Side-chain replacements in a minibinder for a Streptomyces acyl carrier protein

The target was an acyl carrier protein from Streptomyces, one of a family of small proteins that shuttle growing acyl chains between enzymes. Its site was a mostly helical surface, with exposed hydrophobic side chains bordered largely by acidic ones. No experimental measurements were used: every structure and binding effect described here is a computational prediction.

Target sequence: MNSNLIRILHTGLNVTQESLQPDATLADLGFDSLALVELSMLLKEQAQIDISDTDLHQAGTLGAINGLVEQKLAEQ

Starting binder, 76 residues: MNFLFNKDPDEFEKQLEKLFEETIEEAEENPDEDKKRFIEYFGKRAVLLFRKYGRGDPEIRKVIVEAIDEVKKRLQ

Backbone model:
């Protein structure tokens, strides 16, 4: 998975490394609506990756979120 | 609207209520705009309030999550 995404989840949102599985759902990660907005903002602030909290919610799993991150990086 | 029912709100509560009311009013004044825009705007501003007031206080987190969810409900 993308190294900036992993760092932001671990240091910015306190997700344990054991929880960082591609099939982990947003519920498995313990994400509420605030956490999704925080993730969107941290991706923009720290990695210049522009993904909305709505798109993160629709992705549903960490692996799908990583796919969005890689897609956005390919478009830059 | 005062969804918190607080008769003597502190500064955090005043700012969150103002943000909520302004967001709903702006969306109602611009019915042709994509509602997702207003929801995402509110979410970002709510995270800024969380960073300012919410450190170590689970009640502030809970109130902010409820406000984000209420904006989504009102505007969908």
């Amino acid at each position: 998975m993308n190294s900036n995404l992993i760092r932001i989840l671990h240091t910015g949102l306190n997700v344990t490394q054991e929880s960082l599985q591609p099939d982990a759902t947003l519920a498995d990660l313990g994400f509420d609506s605030l956490a999704l907005v925080e993730l969107s903002m941290l991706l923009k602030e720290q990695a210049q990756i522009d993904i909305s909290d709505t798109d993160l919610h629709q992705a549903g799993t960490l692996g799908a979120i990583n796919g969005l991150v890689e897609q956005k990086l390919a478009e830059q | 609207m005062n969804f918190l029912f607080n008769k003597d709100p502190d500064e955090f509560e005043k700012q969150l209520e103002k943000l909520f009311e302004e967001t709903i009013e702006e969306a109602e004044e611009n019915p042709d705009e994509d509602k997702k825009r207003f929801i995402e705007y509110f979410g970002k501003r709510a995270v800024l309030l969380f960073r300012k007031y919410g450190r170590g206080d689970p009640e502030i987190r809970k109130v902010i999550v409820e406000a984000i969810d209420e904006v989504k409900k009102r505007l969908q």

The binder's second and third helices covered the target's Leu34, Val37 and Met41, while polar side chains reached the surrounding Asp32, Ser33, Glu38, Glu45 and Ser52 to Asp55. Each candidate was compared with its parent, the best design up to that point. All replacements were in the binder.

Glu40Arg + Arg61Glu + Val65Ala + Asp69Arg came out far behind the starting design in the prediction. Binder Arg61 had formed salt bridges with target Asp32 and Glu38, and Val65 had rested against Asp32. Binder Glu40 had hydrogen bonded to target Ser52 and Thr54, and Asp69 to Ser33. The candidate could not be placed reliably on the target. Repulsion between Glu61 and its acidic neighbors was plausible, but three charges had been reversed together.

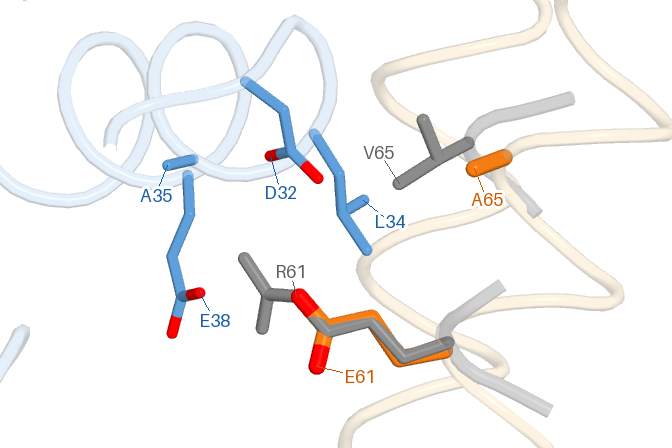
Arg61Glu and Val65Ala near target Asp32, Leu34 and Glu38, with old side chains gray, new ones orange and target residues blue. The close-ups each come from a single predicted structure, whose polar contacts are dashed; the description keeps to bonds found in a majority of the models.

Arg61Lys + Ile64Val scored level with the parent, which was retained. Binder Lys61 kept the salt bridge to target Asp32 but lost Glu38 and Leu34, while binder Arg51 picked up Glu38. The smaller Val64 still touched target Leu34. Preserving charge and hydrophobic character apparently sufficed here.

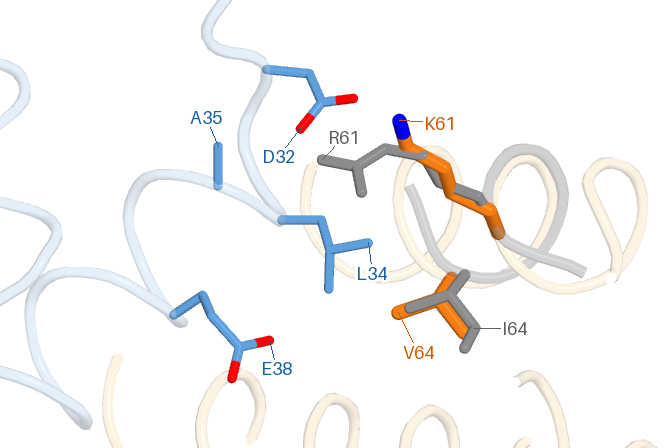
Arg61Lys and Ile64Val beside target Asp32, Leu34 and Glu38.

Lys36Gln + Ile64Val was expected to enhance affinity and became the parent. In the second helix, Gln36 exchanged the lysine's salt bridge with target Asp55 for a hydrogen bond to Thr54, a natural partner for an amide. Target Leu34 stayed against binder position 64, gained Val65 and lost Val47, and binder Arg51 again reached target Glu38. Val64 had brought no gain alongside Lys61, which pointed toward Gln36 without isolating its effect.

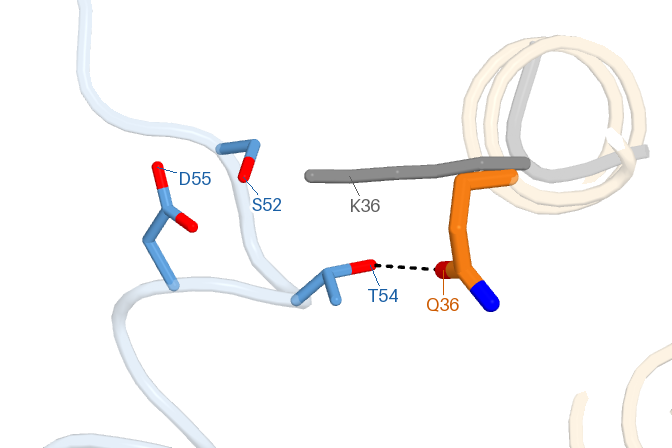
Lys36Gln near target Ser52, Thr54 and Asp55.

Asp8Glu + Asp10Arg + Ile24Leu + Lys44Glu came out ahead in the prediction, and all four replacements passed into the new parent. Only position 44, in the second helix, touched the target consistently. Binder Glu44 lay against target Met41, as the lysine had, and added a salt bridge to the target's own Lys44. Binder Lys72 also paired with target Asp53, while Glu40 lost its hydrogen bond to Thr54. Better charge matching may have helped, although the three replacements outside the interface could also have contributed.

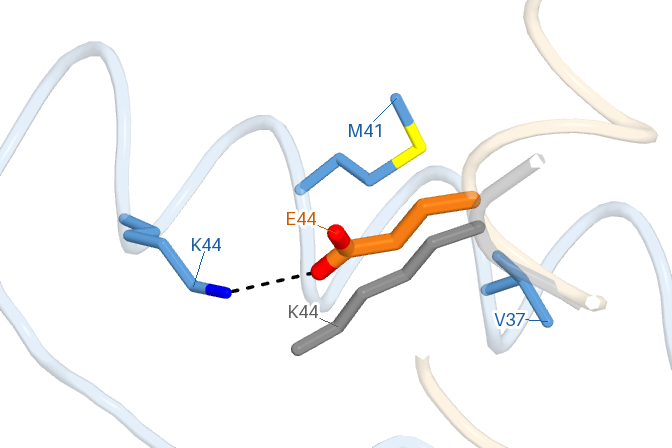
Lys44Glu facing target Val37, Met41 and Lys44.

With Gln36Arg + Phe50His, predicted affinity was essentially unchanged, and neither replacement was adopted. Binder Arg36 gave up the hydrogen bond and only grazed target Thr54 and Asp55, suggesting that this bond was not essential. Binder His50 took over the phenylalanine's contact with target Leu34, offering another flat ring.

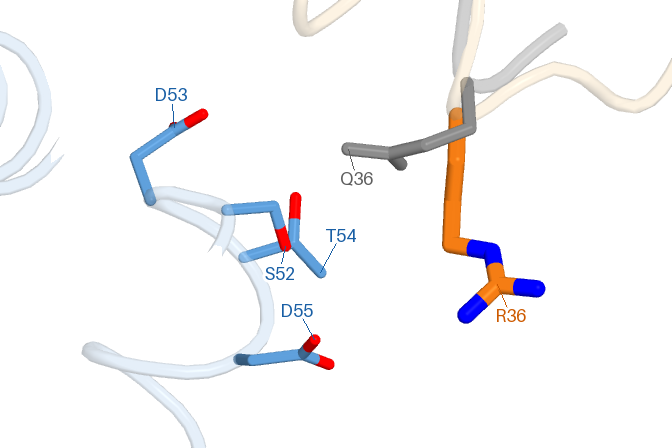
Gln36Arg near target Asp53, Thr54 and Asp55.

Glu44Asp + Val47Ala + Leu48Ala + Phe50His also scored about even with the parent, which stayed in place. Binder Asp44 still touched target Met41 but no longer paired with Lys44, and His50 stayed on Leu34. Ala47 merely brushed the hydrophobic patch, and Ala48 lost Met41. Binder Arg51 released target Glu38 and Glu45, and binder Glu40 approached the like-charged target Asp50. The contacts did not explain why so many losses cost so little.

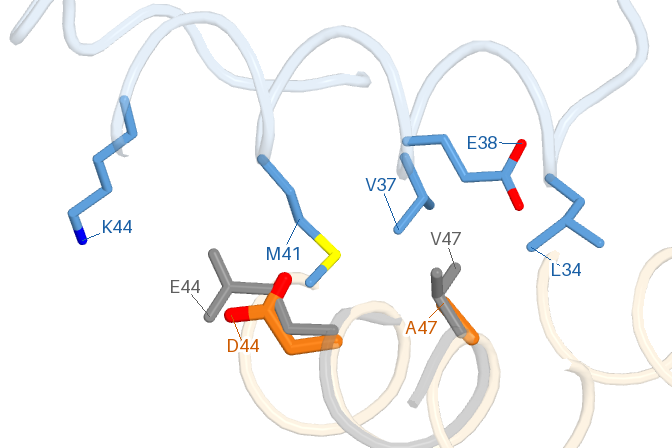
Val47Ala and Glu44Asp opposite target Leu34, Val37, Met41 and Lys44.

Leu48Ala + Ile68Leu was expected to reduce affinity and was set aside. Binder Ala48 again lost target Met41, while Leu68, in the third helix, touched Ser33, Leu34 and Val37 just as isoleucine had. Because Ala48 had been tolerated in the preceding combination, suspicion fell on position 68. Leucine branches farther from the backbone and may have fitted less well, though the contacts showed no difference.

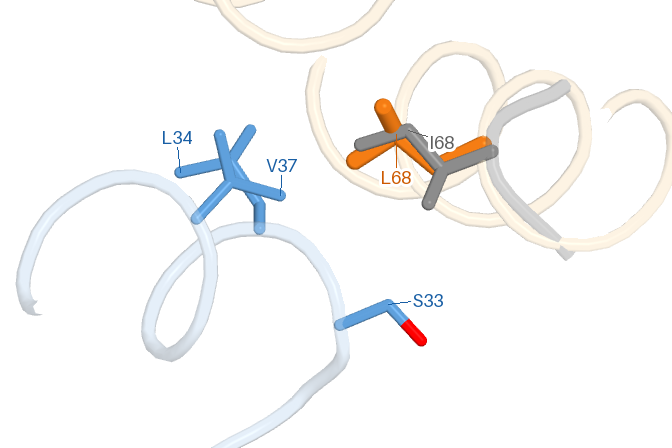
Ile68Leu against target Ser33, Leu34 and Val37.

The prediction put Val47Ile + Phe50Leu + Arg51Asn + Lys72Pro far behind the parent. Binder Ile47 shifted from target Met41 toward Leu34, where Leu50 also sat, and Leu48 lost Met41. Binder Asn51 gave up the salt bridges to target Glu38 and Glu45, and Pro72 the one to Asp53. Proline lacks the backbone hydrogen needed for helical hydrogen bonding, so it may also have disturbed the third helix.

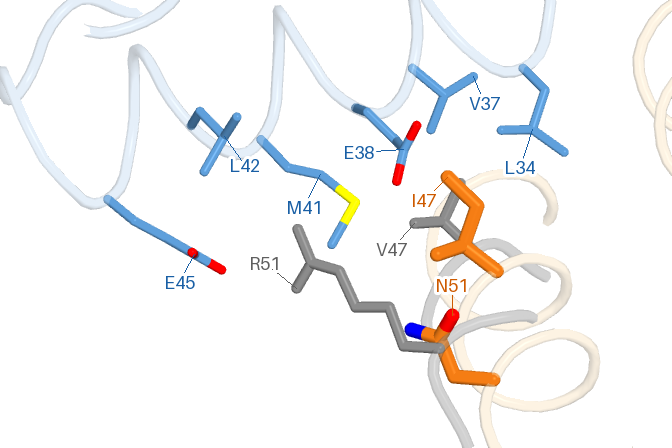
Val47Ile and Arg51Asn near target Leu34, Glu38, Met41 and Glu45.

Arg51Ile + Lys72Tyr scored below the parent. Binder Ile51 made no lasting target contact, and Tyr72 lay against target Thr54 instead of pairing with Asp53. Removing two positive charges opposite an acidic surface was a likely cause. Since Arg51 had earlier lost its salt bridges without penalty, overall charge or the Lys72 pairing may have mattered more.

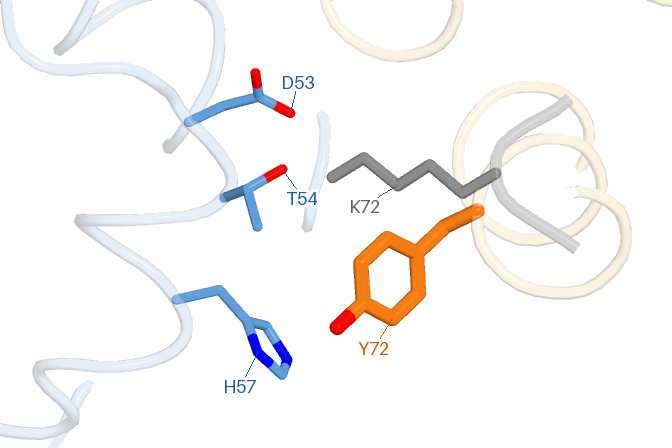
Lys72Tyr beside target Asp53, Thr54 and His57.

Ile68Thr + Asp69Glu was expected to reduce affinity sharply. Binder Glu69 preserved the hydrogen bond to target Ser33, but Thr68 lost its hold on Ser33, Leu34 and Val37. A new contact between binder Val47 and target Leu34 did not compensate. Threonine branches like isoleucine but is smaller and polar, so lost hydrophobic packing was the likelier explanation.

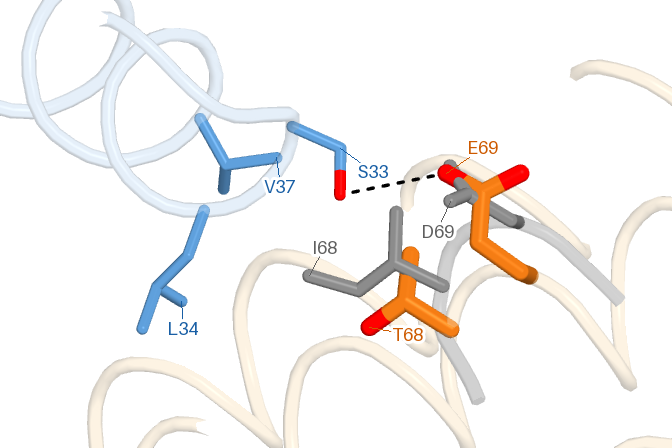
Ile68Thr and Asp69Glu near target Ser33, Leu34 and Val37.

Val47Tyr + Ile68Leu came out behind in the prediction. Binder Tyr47 added target Leu34 to the valine's contacts with Val37, Glu38 and Met41, and Leu68 kept the isoleucine's partners. However, binder Leu48 lost target Met41 and Arg51 lost Glu38. The bulky ring may have displaced its neighbors, or Leu68, now seen in another weaker candidate, may have been responsible.

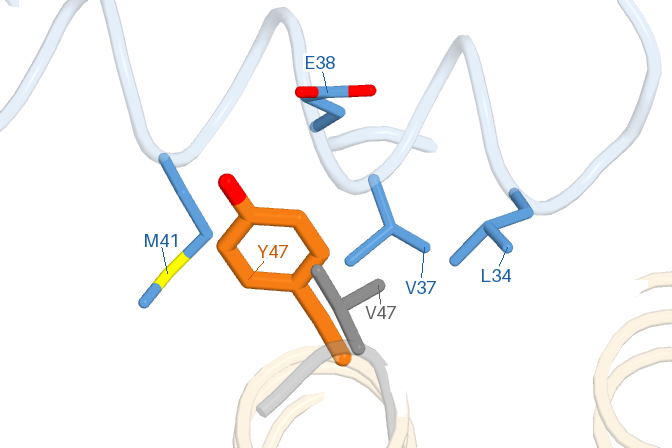
Val47Tyr over target Leu34, Val37, Glu38 and Met41.

Glu40Gln + Glu44Asp + Ile68Ala + Lys72Phe scored far below the parent. No dependable binding arrangement emerged. In the parent, Glu40 had touched target Ser52, Glu44 and Lys72 had paired with target Lys44 and Asp53, and Ile68 had covered Leu34 and Val37. Asp44 had been tolerated before, whereas Ala68 and Phe72 echoed earlier unfavorable losses of bulk and charge.

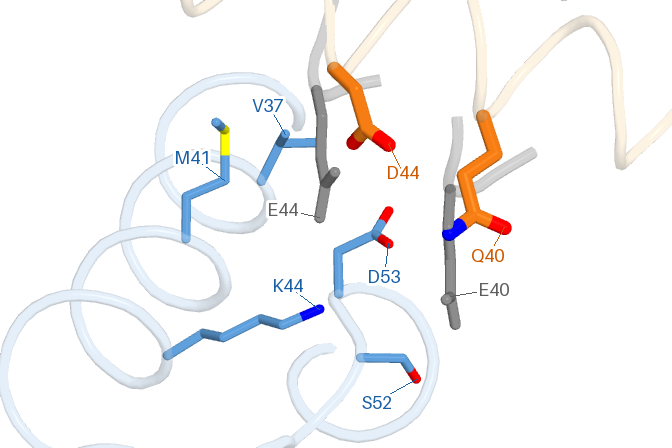
Glu44Asp and Glu40Gln near target Met41, Lys44, Ser52 and Asp53.

For Gly43Met + Glu44Leu + Phe50Ser + Arg51Gly, predicted affinity fell steeply. The binder's placement was again too uncertain to assign new contacts. Methionine added bulk where Gly43 had just skimmed target Val37, and serine removed the ring lying on Leu34. Leu44 and Gly51 could not pair with target Lys44, Glu38 or Glu45. Any of these changes along the second helix might have contributed.

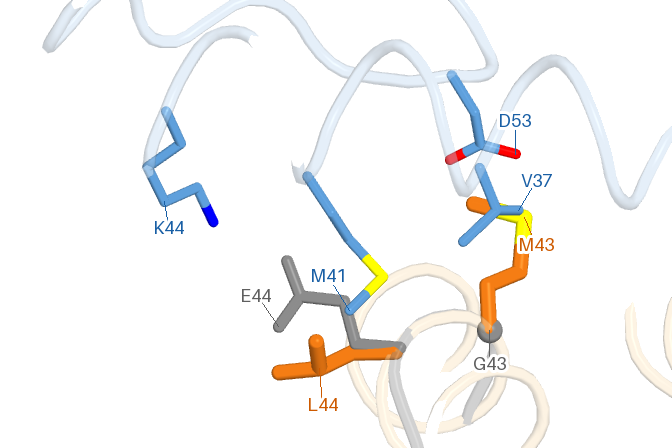
Glu44Leu and Gly43Met near target Val37, Met41 and Lys44, with the variant overlaid on the parent's pose.

Glu44Ser + Arg61Glu + Val64Lys + Asp69Asn finished far behind in the prediction. It too lacked a credible position on the target. Binder Glu61 put an acid where arginine had paired with target Asp32, and Lys64 put a charge where valine had met Leu34. Ser44 removed the charge facing target Lys44, and Asn69 altered the partner of Ser33. Both candidates containing Glu61 had fared badly, consistent with repulsion, though neither tested it alone.

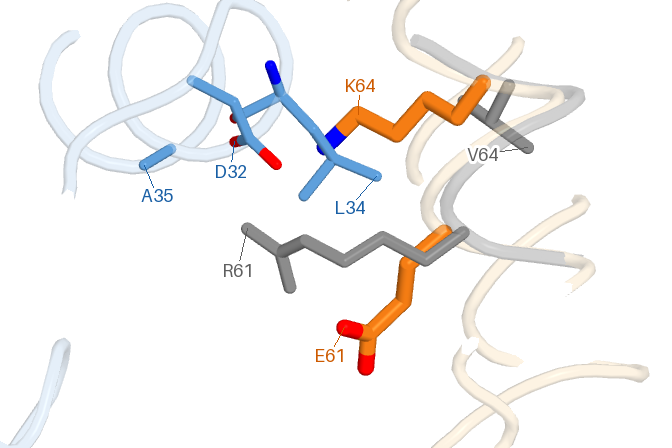
Arg61Glu and Val64Lys near target Asp32, Leu34 and Ala35, with the variant superimposed on the parent's pose.

Asn2Ser + Asn6Gly left predicted affinity much the same and was not carried forward. Both positions lay in the binder's N-terminal loop and made no persistent target contact before or after.

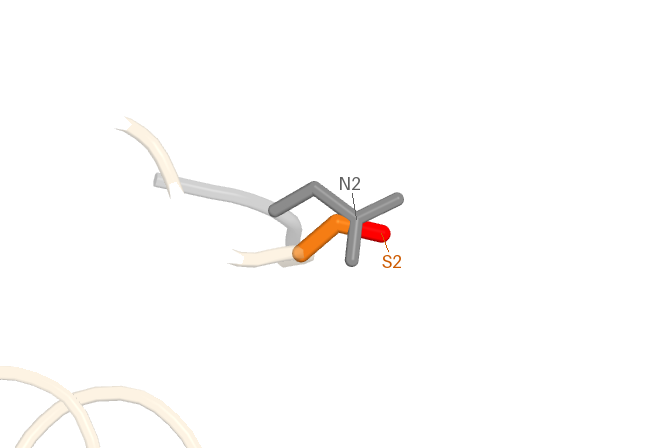
Asn2Ser, with no target residue near enough to be shown.

Arg51Lys + Arg55Lys scored on a par with the parent, which was kept. Binder Lys51 only brushed target Glu38, where arginine had bridged to Glu38 and Glu45, and position 55 stayed in a loop off the interface. This suggested that positive charge at 51 mattered more than its exact pairings.

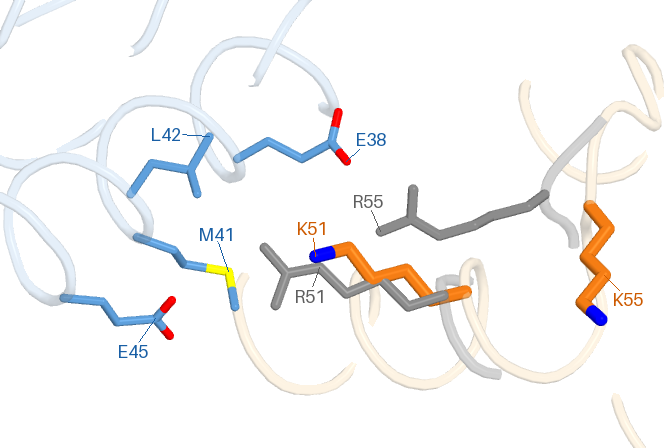
Arg51Lys and Arg55Lys, with target Glu38, Met41 and Glu45.

The best design therefore combined Asp8Glu + Asp10Arg + Ile24Leu + Lys36Gln + Lys44Glu + Ile64Val. It came out far ahead of the starting binder in the prediction, with a confidently modelled interface.

Final sequence: MNFLFNKEPREFEKQLEKLFEETLEEAEENPDEDKQRFIEYFGERAVLLFRKYGRGDPEIRKVVVEAIDEVKKRLQ

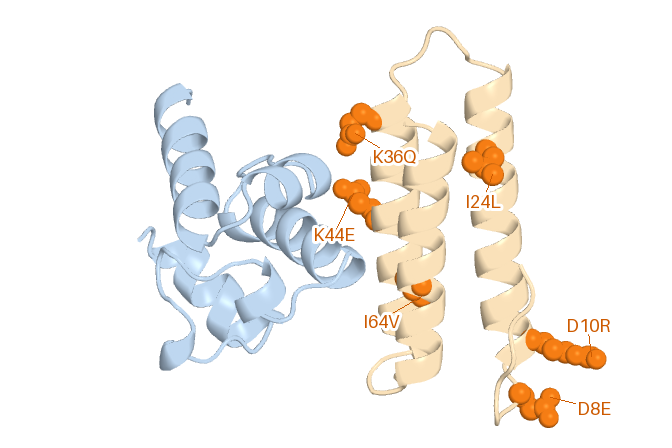
The final complex, with the target pale blue, the binder pale orange and side chains differing from the start as orange spheres.

The predictions favored a hydrophobic center over target Leu34, Val37 and Met41, formed by binder positions 47, 48, 50, 64, 65 and 68. Position 68 appeared the most demanding, since every candidate without isoleucine there fell behind, although always with other replacements. Valine served at 47 and 64, and alanine at 47 and 48 or histidine at 50 was tolerated in combination.

Around this center, the predictions favored positive binder residues at 61, 51 and 72, facing target Asp32, Glu38 and Glu45, and Asp53, respectively. They also favored an acid at 44 near target Lys44, and were compatible with Gln36 and Asp69 as hydrogen-bond partners for Thr54 and Ser33. The changes to avoid, as inferred from combined replacements, were an acid at 61, a charge at 64, a small or polar residue at 68, and loss of the positive charges at 51 and 72.